# Designing a minibinder against a type II traffic warden ATPase

This site on the Escherichia coli type II traffic warden ATPase poses two chemical problems at once. A strand offers backbone groups that need hydrogen-bond partners, while a neighbouring helix mixes polar and nonpolar side chains. A 93-residue minibinder has to fit both.

Target sequence: MLAPADQPPDDILDYVVVNTDKTGQIHVRVVEGKKHLRAVQDYLTRLCSRYPGKVSPFEFTTLDVIARLRQETVISGVENGINPVQQKMLGYISHAATLSASDLHITPGRDSTDFTYLEARVHGELELLDIVRKDEGLELLGATYSGMTDVIKGTQFDPGVPQDARLAERFLKLAGLFGARYSHYPCVGGLYAVLRLIKDDSQPYTDIQYAGVSP

Starting binder: SRERLEEVMRRIDQSLLQLGLLLIFSVTSIAVMVFESEDMRVAVRLRENEDGSFSYVIHIKVKGNDEESMRRVEEVIEAVVRVLREAYRELRQ

Predicted structure:
């Protein structure tokens, strides 16, 4: 891993991604249309001077590829033991926590449709977070119950009966919550699930909402 | 269009990363992004209107209420709004 001083400077973070592989080889991707910028050239020259023989030939690419690669790197902090479905659920929980929601409601098959509604209760009113397919909603809930709660290993998610559990501590820490309690019950056409969120009051926060229309 | 929305979301991510905010979650279907730094969490929600403008909501939970904290909040809001104004301007060309 590169020293902090050898990371791309802030003014070119959009244009340059640098990774080190398992062998210590340094891989650089640069936006093609920005490769001639003085700040980019100065950085690349410095990098090659600091790590002679360890920098692979530069790869030239697009802004879209750089943004995706950076996004993947940012999410790495939850990668140990957390699959993509759990990661997505953690994101919904974190979003609800940011809104200071009391509950996260997840209703696969709501109104006998093929959809799942994910809604956060903020100040007593439900606010829509996402609409996904019914089967994706069931997959999210199954992954949550079986892999993100304190249930005993081998306990099965069963949408046909009421179940409840507490979110495991490592996911509480990642979501910034003091506690979270999962419960669900079957309903006509689907499943009704609620996570009751207990916020961490150990740090005071100021909540700000800003809304508008561009331009 | 879906392609335009995704591009705007990528530009917001890039702009907020320069302010020390890391994207931890996004949902393209309803244009939601959640960011985190040492001192704040930010949720951005967008909707593309028929005329190509964007309706937006920015939720910020920040540690502290002092002048420096509020300046950081203002910087985040301005960065998001700037991307949206630029995207609209580019559409009108």
């Amino acid at each position: 891993m590169l020293a902090p001083a050898d990371q791309p400077p802030d003014d070119i973070l959009d244009y340059v991604v640098v990774n080190t592989d398992k062998t210590g080889q340094i891989h650089v991707r640069v936006v093609e249309g920005k490769k001639h910028l003085r700040a980019v050239q100065d950085y690349l020259t410095r990098l090659c001077s600091r790590y002679p023989g360890k920098v692979s030939p530069f790869e030239f690419t697009t802004l879209d590829v750089i943004a995706r690669l950076r996004q993947e790197t940012v999410i790495s902090g939850v990668e140990n033991g957390i699959n993509p479905v759990q990661q997505k659920m953690l994101g919904y929980i974190s979003h609800a926590a940011t809104l200071s929601a009391s509950d996260l409601h997840i209703t696969p098959g709501r109104d006998s449709t093929d959809f799942t509604y994910l809604e956060a209760r903020v100040h007593g009113e439900l606010e829509l977070l996402d609409i996904v397919r019914k089967d994706e909603g069931l997959e999210l809930l199954g992954a949550t119950y079986s892999g993100m709660t304190d249930v005993i290993k081998g306990t099965q998610f069963d949408p046909g009966v009421p179940q409840d559990a507490r979110l495991a501590e490592r996911f509480l820490k990642l979501a910034g919550l003091f506690g979270a309690r999962y419960s669900h019950y079957p309903c006509v056409g689907g499943l009704y699930a609620v996570l009751r969120l207990i916020k961490d009051d150990s740090q005071p926060y100021t909540d700000i909402q800003y809304a508008g229309v561009s331009p | 269009s879906r392609e335009r929305l995704e591009e705007v979301m990528r530009r917001i991510d890039q702009s907020l990363l320069q302010l020390g905010l890391l994207l931890i979650f996004s949902v393209t279907s309803i244009a939601v992004m959640v960011f985190e730094s040492e001192d704040m969490r930010v949720a951005v929600r967008l909707r593309e209107n028929e005329d190509g403008s964007f309706s937006y909501v920015i939720h910020i939970k920040v540690k502290g209420n002092d002048e420096e904290s509020m300046r950081r909040v203002e910087e985040v809001i301005e960065a998001v709004v700037r991307v949206l104004r630029e995207a609209y301007r580019e559409l009108r060309q």

Every structure and binding outcome here is computed, and none comes from measurement.

Initially, the binder's fourth strand pairs with the target's backbone between Thr206 and Ser214, and its sheet rests against the target helix carrying Gly91 and Thr98. Each mutant is made from the template, meaning the best design so far, and its substitutions carry forward only if it becomes the new template. Substitutions are always in the binder.

## Mutant 1

The predicted effect of isoleucine in place of Val34 and asparagine in place of His59, judged against the starting design, is an improvement. On the second strand, Val34 only grazes target Thr98, whereas Ile34 rests on target Ser94. On the fourth, Asn59 keeps histidine's contact with target Leu99 and trades packing against Gln209 for a hydrogen bond to His95. Either substitution could be responsible, and both enter the template.

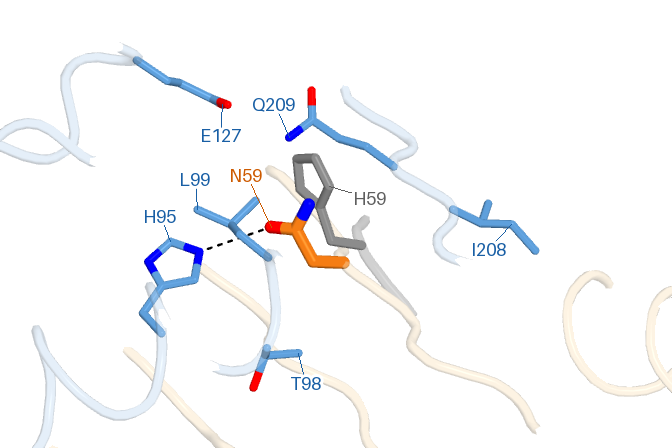
Asparagine (orange) in place of His59 (gray), with target residues including His95, Leu99 and Gln209 in blue. In every panel, a dashed line is a polar contact in that particular model; the text follows the consensus of the predictions, so the two can differ.

## Mutant 2

Due to methionine in place of Ser26, the modelled interaction is undermined. Neither residue holds a steady target contact from this first-strand position. Elsewhere, binder Leu22 leaves target Arg68 and binder Lys63 bonds to target Gln203, but the contacts offer no clear explanation.

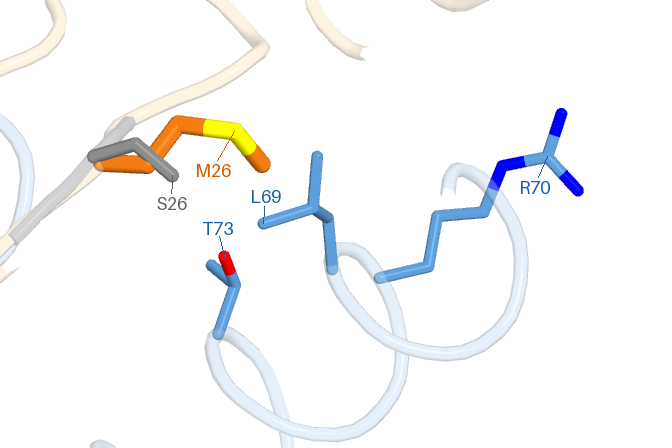
Methionine in place of Ser26, superimposed near target Leu69, Arg70 and Thr73.

## Mutant 3

Following the introduction of leucine in place of Val32, the complex is predicted to be more stable. Valine, on the second strand, scarcely reaches target Gly91, while leucine lies against both Gly91 and His95. Its extra length probably fills the space over glycine, which has no side chain. Binder Ser26, Arg41 and Asn59 also gain hydrogen bonds, and this mutant becomes the template.

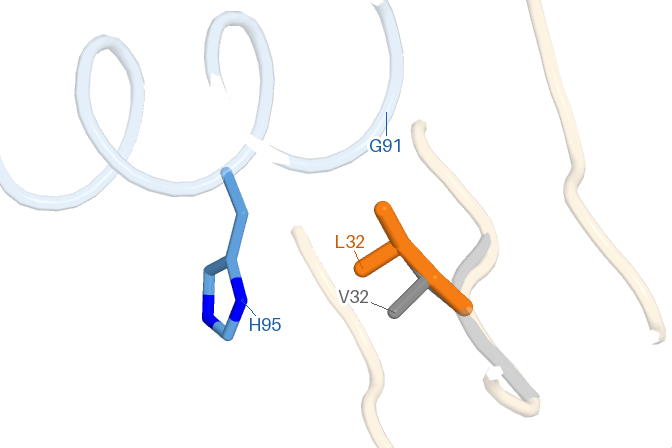
Leucine in place of Val32, superimposed beside target Gly91 and His95.

## Mutant 4

Phenylalanine in place of Arg41 makes predicted binding much weaker. From the third strand, arginine hydrogen-bonds to target Thr98 and the backbone of Leu174 and Ala175. Phenylalanine leans on target Tyr205 instead. Its ring cannot donate those hydrogen bonds, which likely explains the loss.

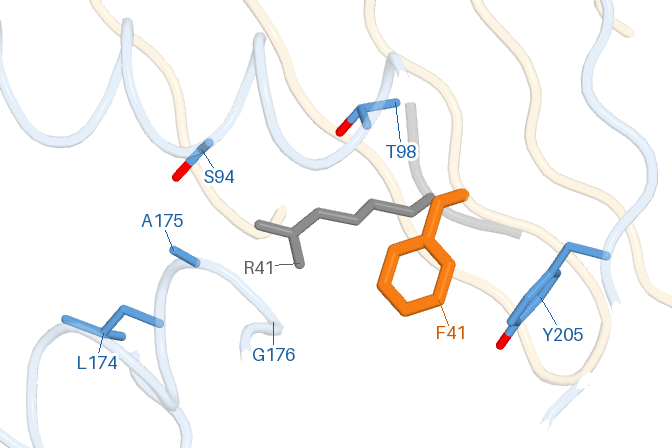
Phenylalanine in place of Arg41, with target Thr98, Leu174, Ala175 and Tyr205.

## Mutant 5

With glutamate in place of Asp13, expected binding is about the same as for the template. This first-helix position keeps its negative charge, and neither side chain consistently touches the target.

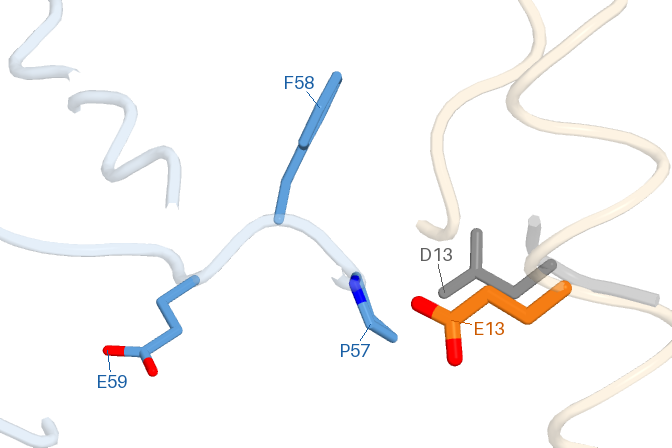
Glutamate in place of Asp13, with target Pro57, Phe58 and Glu59.

## Mutant 6

The computed effect of lysine in place of Asn59 is a large reduction in binding. Lysine still contacts target Leu99 and bonds to Gln209, but the hydrogen bond to His95 disappears, as does the one between binder Ser26 and target Gln87. The original histidine also lacks the His95 bond, suggesting that a short, neutral amide suits this spot.

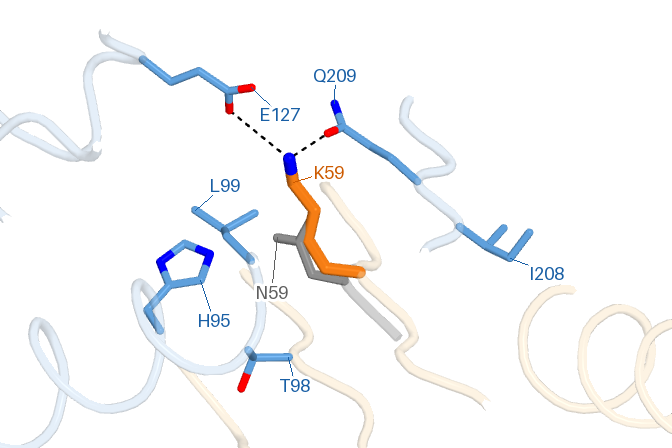
Lysine in place of Asn59, with target His95, Leu99 and Gln209.

## Mutant 7

Due to lysine in place of Ser29, the predicted interaction is severely undermined. The serine, in a loop, merely brushes target Lys88, whereas lysine brings a second positive charge close to it. Repulsion is the likely cause, and binder Ser26 and Val27 also lose their hold on target Gln87.

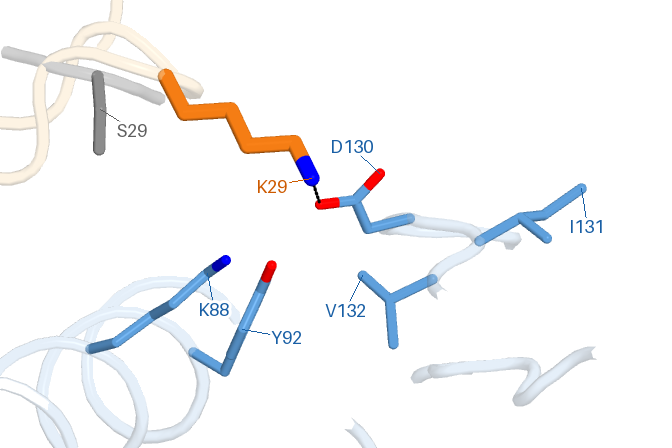
Lysine in place of Ser29, with target Lys88, Tyr92 and Asp130.

## Mutant 8

Following the introduction of proline in place of Glu38 and glutamate in place of Arg85, the modelled complex is about equally stable. Loop position 38 has no lasting target contact in either form. Position 85, on the second helix, touches target Pro215 with either charge.

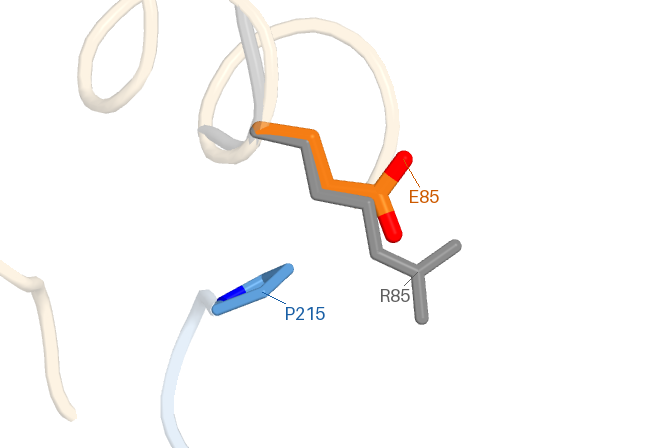
Glutamate in place of Arg85, superimposed beside target Pro215.

## Mutant 9

Tryptophan in place of Arg10 makes essentially no difference to predicted binding. Arginine has no regular partner on the target, while tryptophan meets His27. Along the same first helix, binder Gln14 and Leu17 reach target Arg29 and Val65, respectively. These additional contacts bring no evident benefit.

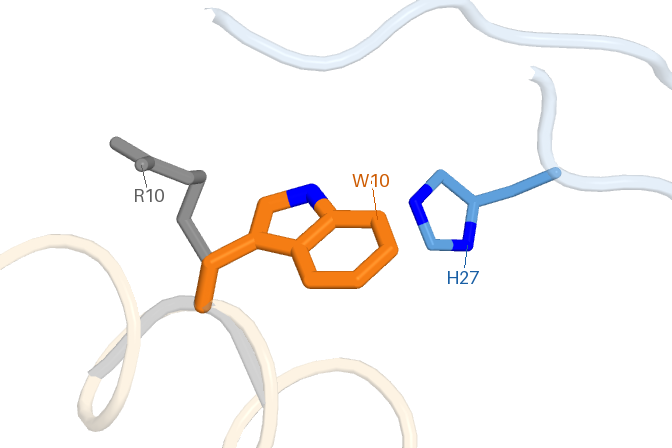
Tryptophan in place of Arg10, superimposed beside target His27.

## Mutant 10

With valine in place of Tyr56, computed binding roughly matches the template's. Valine gives up target Ala211 and Val213 but retains the packing on Tyr210 and Gly212 and the backbone bond to Gly212. Binder Val81 also settles against target Tyr210. Strand pairing may matter more here than side-chain size.

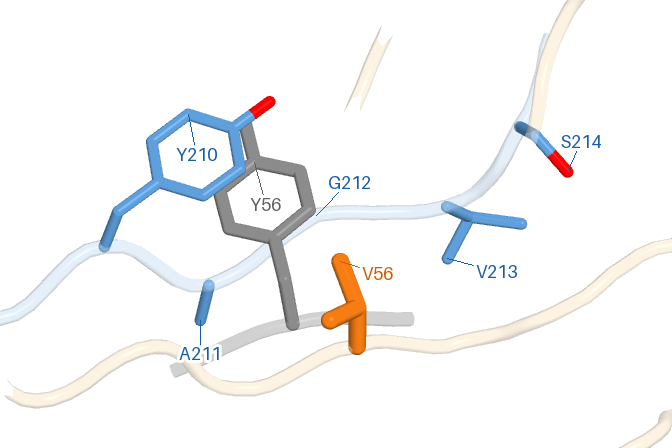
Valine in place of Tyr56, alongside target Tyr210 through Ser214.

## Mutant 11

The predicted effect of tryptophan in place of Ile24 is neutral. Isoleucine, on the first strand, skims target Leu174, while the larger ring reaches target Phe60. The aromatic contact seems tolerated without adding much.

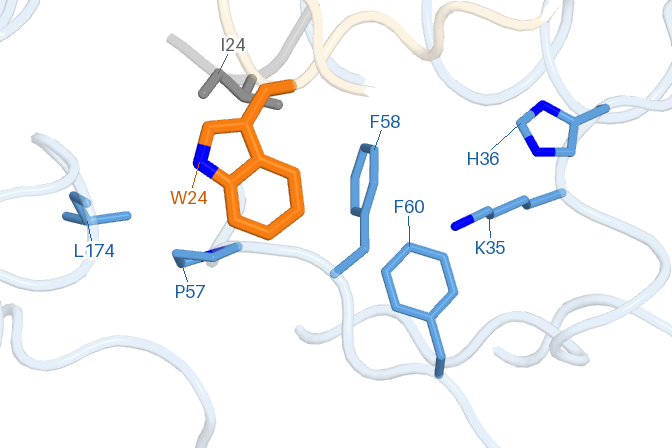
Tryptophan in place of Ile24, with target residues including Phe60 and Leu174.

## Mutant 12

Due to glutamate in place of Ile34 and threonine in place of Val62, the modelled interaction is undermined. Glutamate stays against target Ser94 and adds hydrogen bonds to it and Thr98. Threonine keeps the fourth strand's backbone bond to target Thr206 but loses valine's packing there, and binder Gly64 and Met70 also release Thr206. Partly burying a charge or loosening the strand's end could be costly, but the two are not separated.

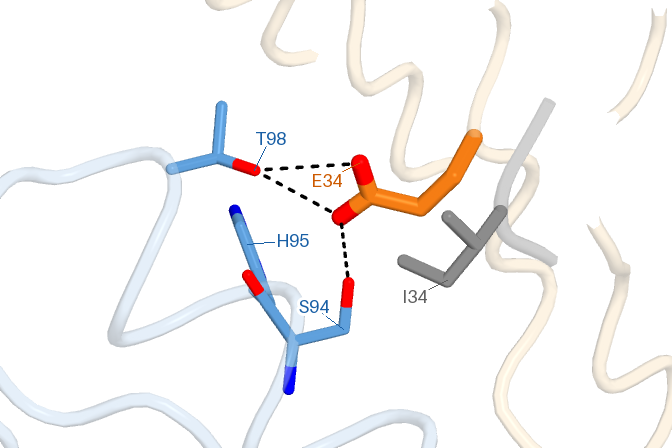
Glutamate in place of Ile34, with target Ser94, His95 and Thr98.

## Mutant 13

Following the introduction of tyrosine in place of Gln14 and histidine in place of Ala43, the complex is predicted to be far less stable. Tyrosine gives a previously unengaged first-helix position a contact with target Arg70. On the third strand, histidine keeps alanine's contact with target Thr98, bonds to it and reaches Ser94. However, the binder shifts, and its Leu32, Arg45 and Asn59 lose target His95, Asp130 and Leu99, respectively. Crowding at position 43 is plausible, though neither substitution is tested alone.

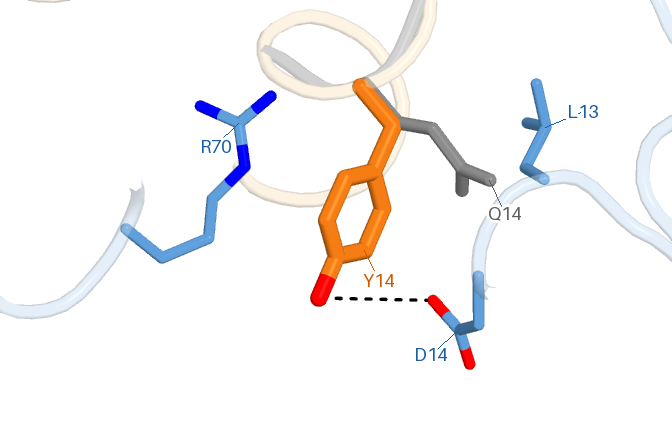
Tyrosine in place of Gln14, superimposed near target Leu13, Asp14 and Arg70.

## Mutant 14

Leucine in place of Arg92 leaves expected binding much as it is. At the end of the binder's second helix, neither side chain steadily engages the target.

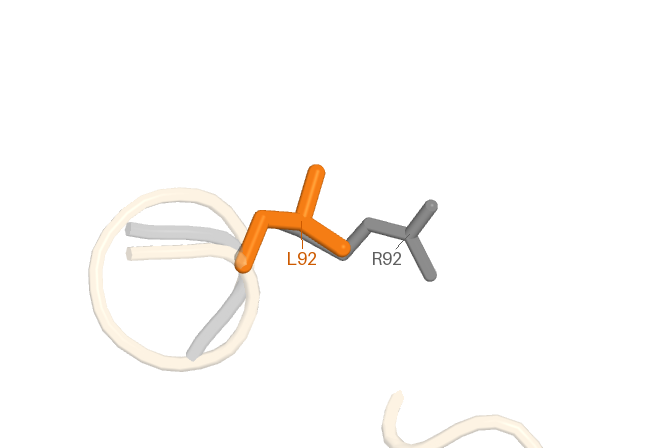
Leucine in place of Arg92, superimposed, with no target residue near enough to draw.

## Mutant 15

With histidine in place of Gln18 and phenylalanine in place of Tyr56, predicted binding is about the same as for the template. First-helix position 18 has no persistent contact either way. Phenylalanine preserves tyrosine's contacts from target Tyr210 to Val213, including the backbone bond, so the hydroxyl appears dispensable.

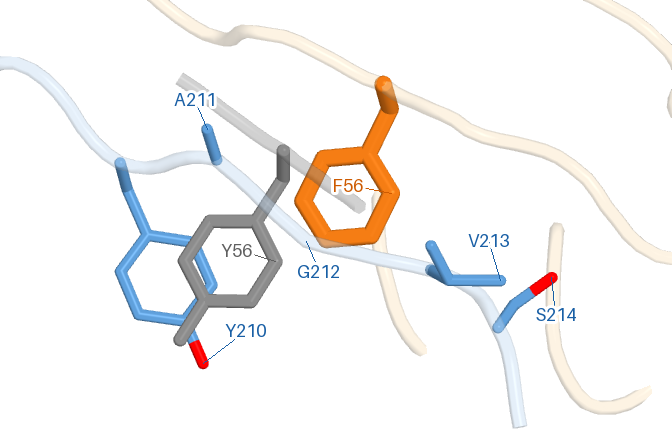
Phenylalanine in place of Tyr56, alongside target Tyr210 through Ser214.

## Mutant 16

Leucine in place of Phe25 makes computed binding stronger. From the first strand, phenylalanine covers target Leu90 and Gly91, whereas leucine nestles against Leu90 and Ile75. The smaller, branched side chain may fit these aliphatic neighbours better. This mutant becomes the template.

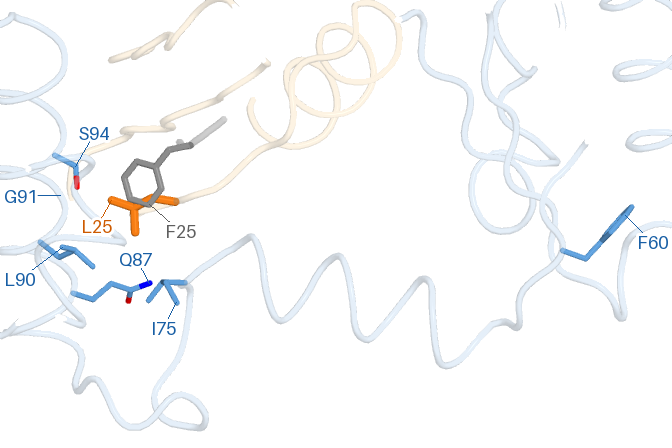
Leucine in place of Phe25, with target Ile75, Leu90 and Gly91.

## Mutant 17

The predicted effect of tyrosine in place of Leu84 and methionine in place of Tyr88 is a reduction in binding. Both lie on the second helix. Tyr84 firms up leucine's marginal contact with target Ser214, while position 88 moves from target Pro215 to Ser214. Binder Phe54 loses a hydrogen bond to that serine, perhaps through crowding, and binder Leu25 leaves target Ile75. Neither substitution can be blamed alone.

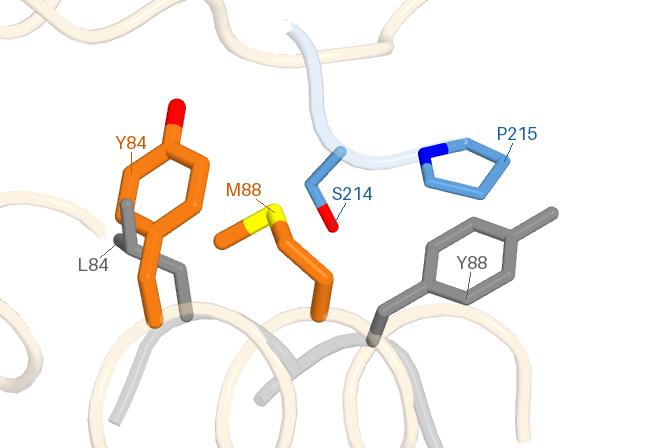
Tyrosine in place of Leu84 and methionine in place of Tyr88, with target Ser214 and Pro215.

## Mutant 18

Due to tyrosine in place of Arg45, the modelled interaction is greatly undermined. Both third-strand residues lie against target His95, but only arginine forms a salt bridge with target Asp130 and a hydrogen bond to the Leu129 backbone. New contacts from the binder's first helix to target Arg68 and Leu69 apparently cannot replace this charged anchor.

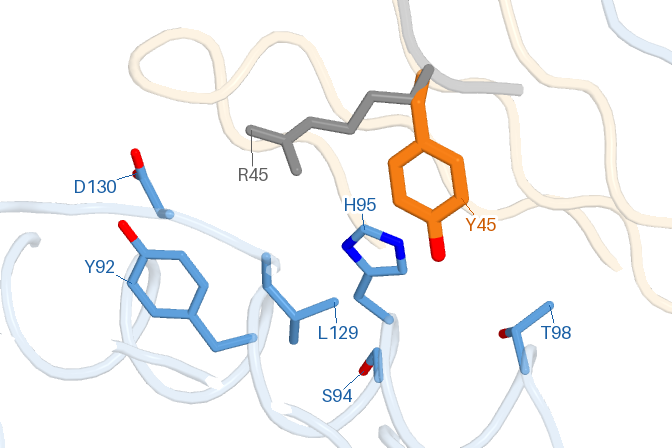
Tyrosine in place of Arg45, with target His95, Leu129 and Asp130.

## What the target wants from a binder

The best design is mutant 16, which carries Leu25, Leu32, Ile34 and Asn59. Its interface is confidently modelled, and it is predicted to bind far better than the starting design.

Final binder: SRERLEEVMRRIDQSLLQLGLLLILSVTSIALMIFESEDMRVAVRLRENEDGSFSYVINIKVKGNDEESMRRVEEVIEAVVRVLREAYRELRQ

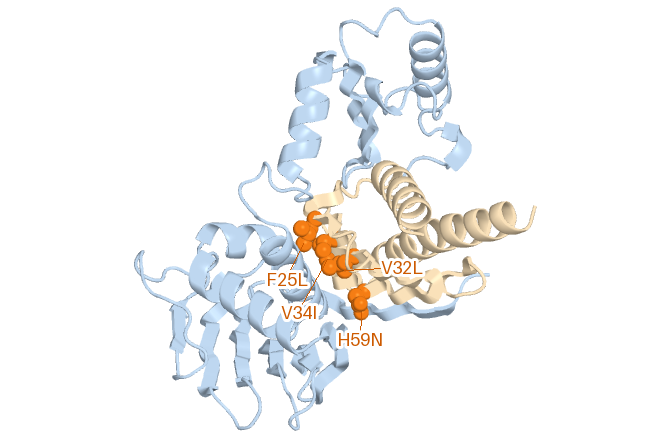
The final complex, with the target pale blue, the binder pale orange and the substituted side chains as orange spheres.

The predictions favor a binder whose Phe54, Tyr56, Ile58, Ile60 and Val62 pair through their backbones with the target strand, with latitude in the side chain at 56. Against the target helix, they favor leucines at binder positions 25 and 32. Binder Ile34 and the small Ala43 also fit there, although their contributions are never isolated.

Around this packing, the models favor well-placed polar groups: binder Arg41 for target Thr98 and the Ala175 backbone, binder Arg45 for target Asp130, and binder Asn59 for target His95. They argue against aromatic replacements for those arginines, lysine at 59, and a positive charge at 29 beside target Lys88. The paired changes at 34 and 62, 14 and 43, and 84 and 88 also fare worse, and new peripheral contacts bring no predicted gain by themselves.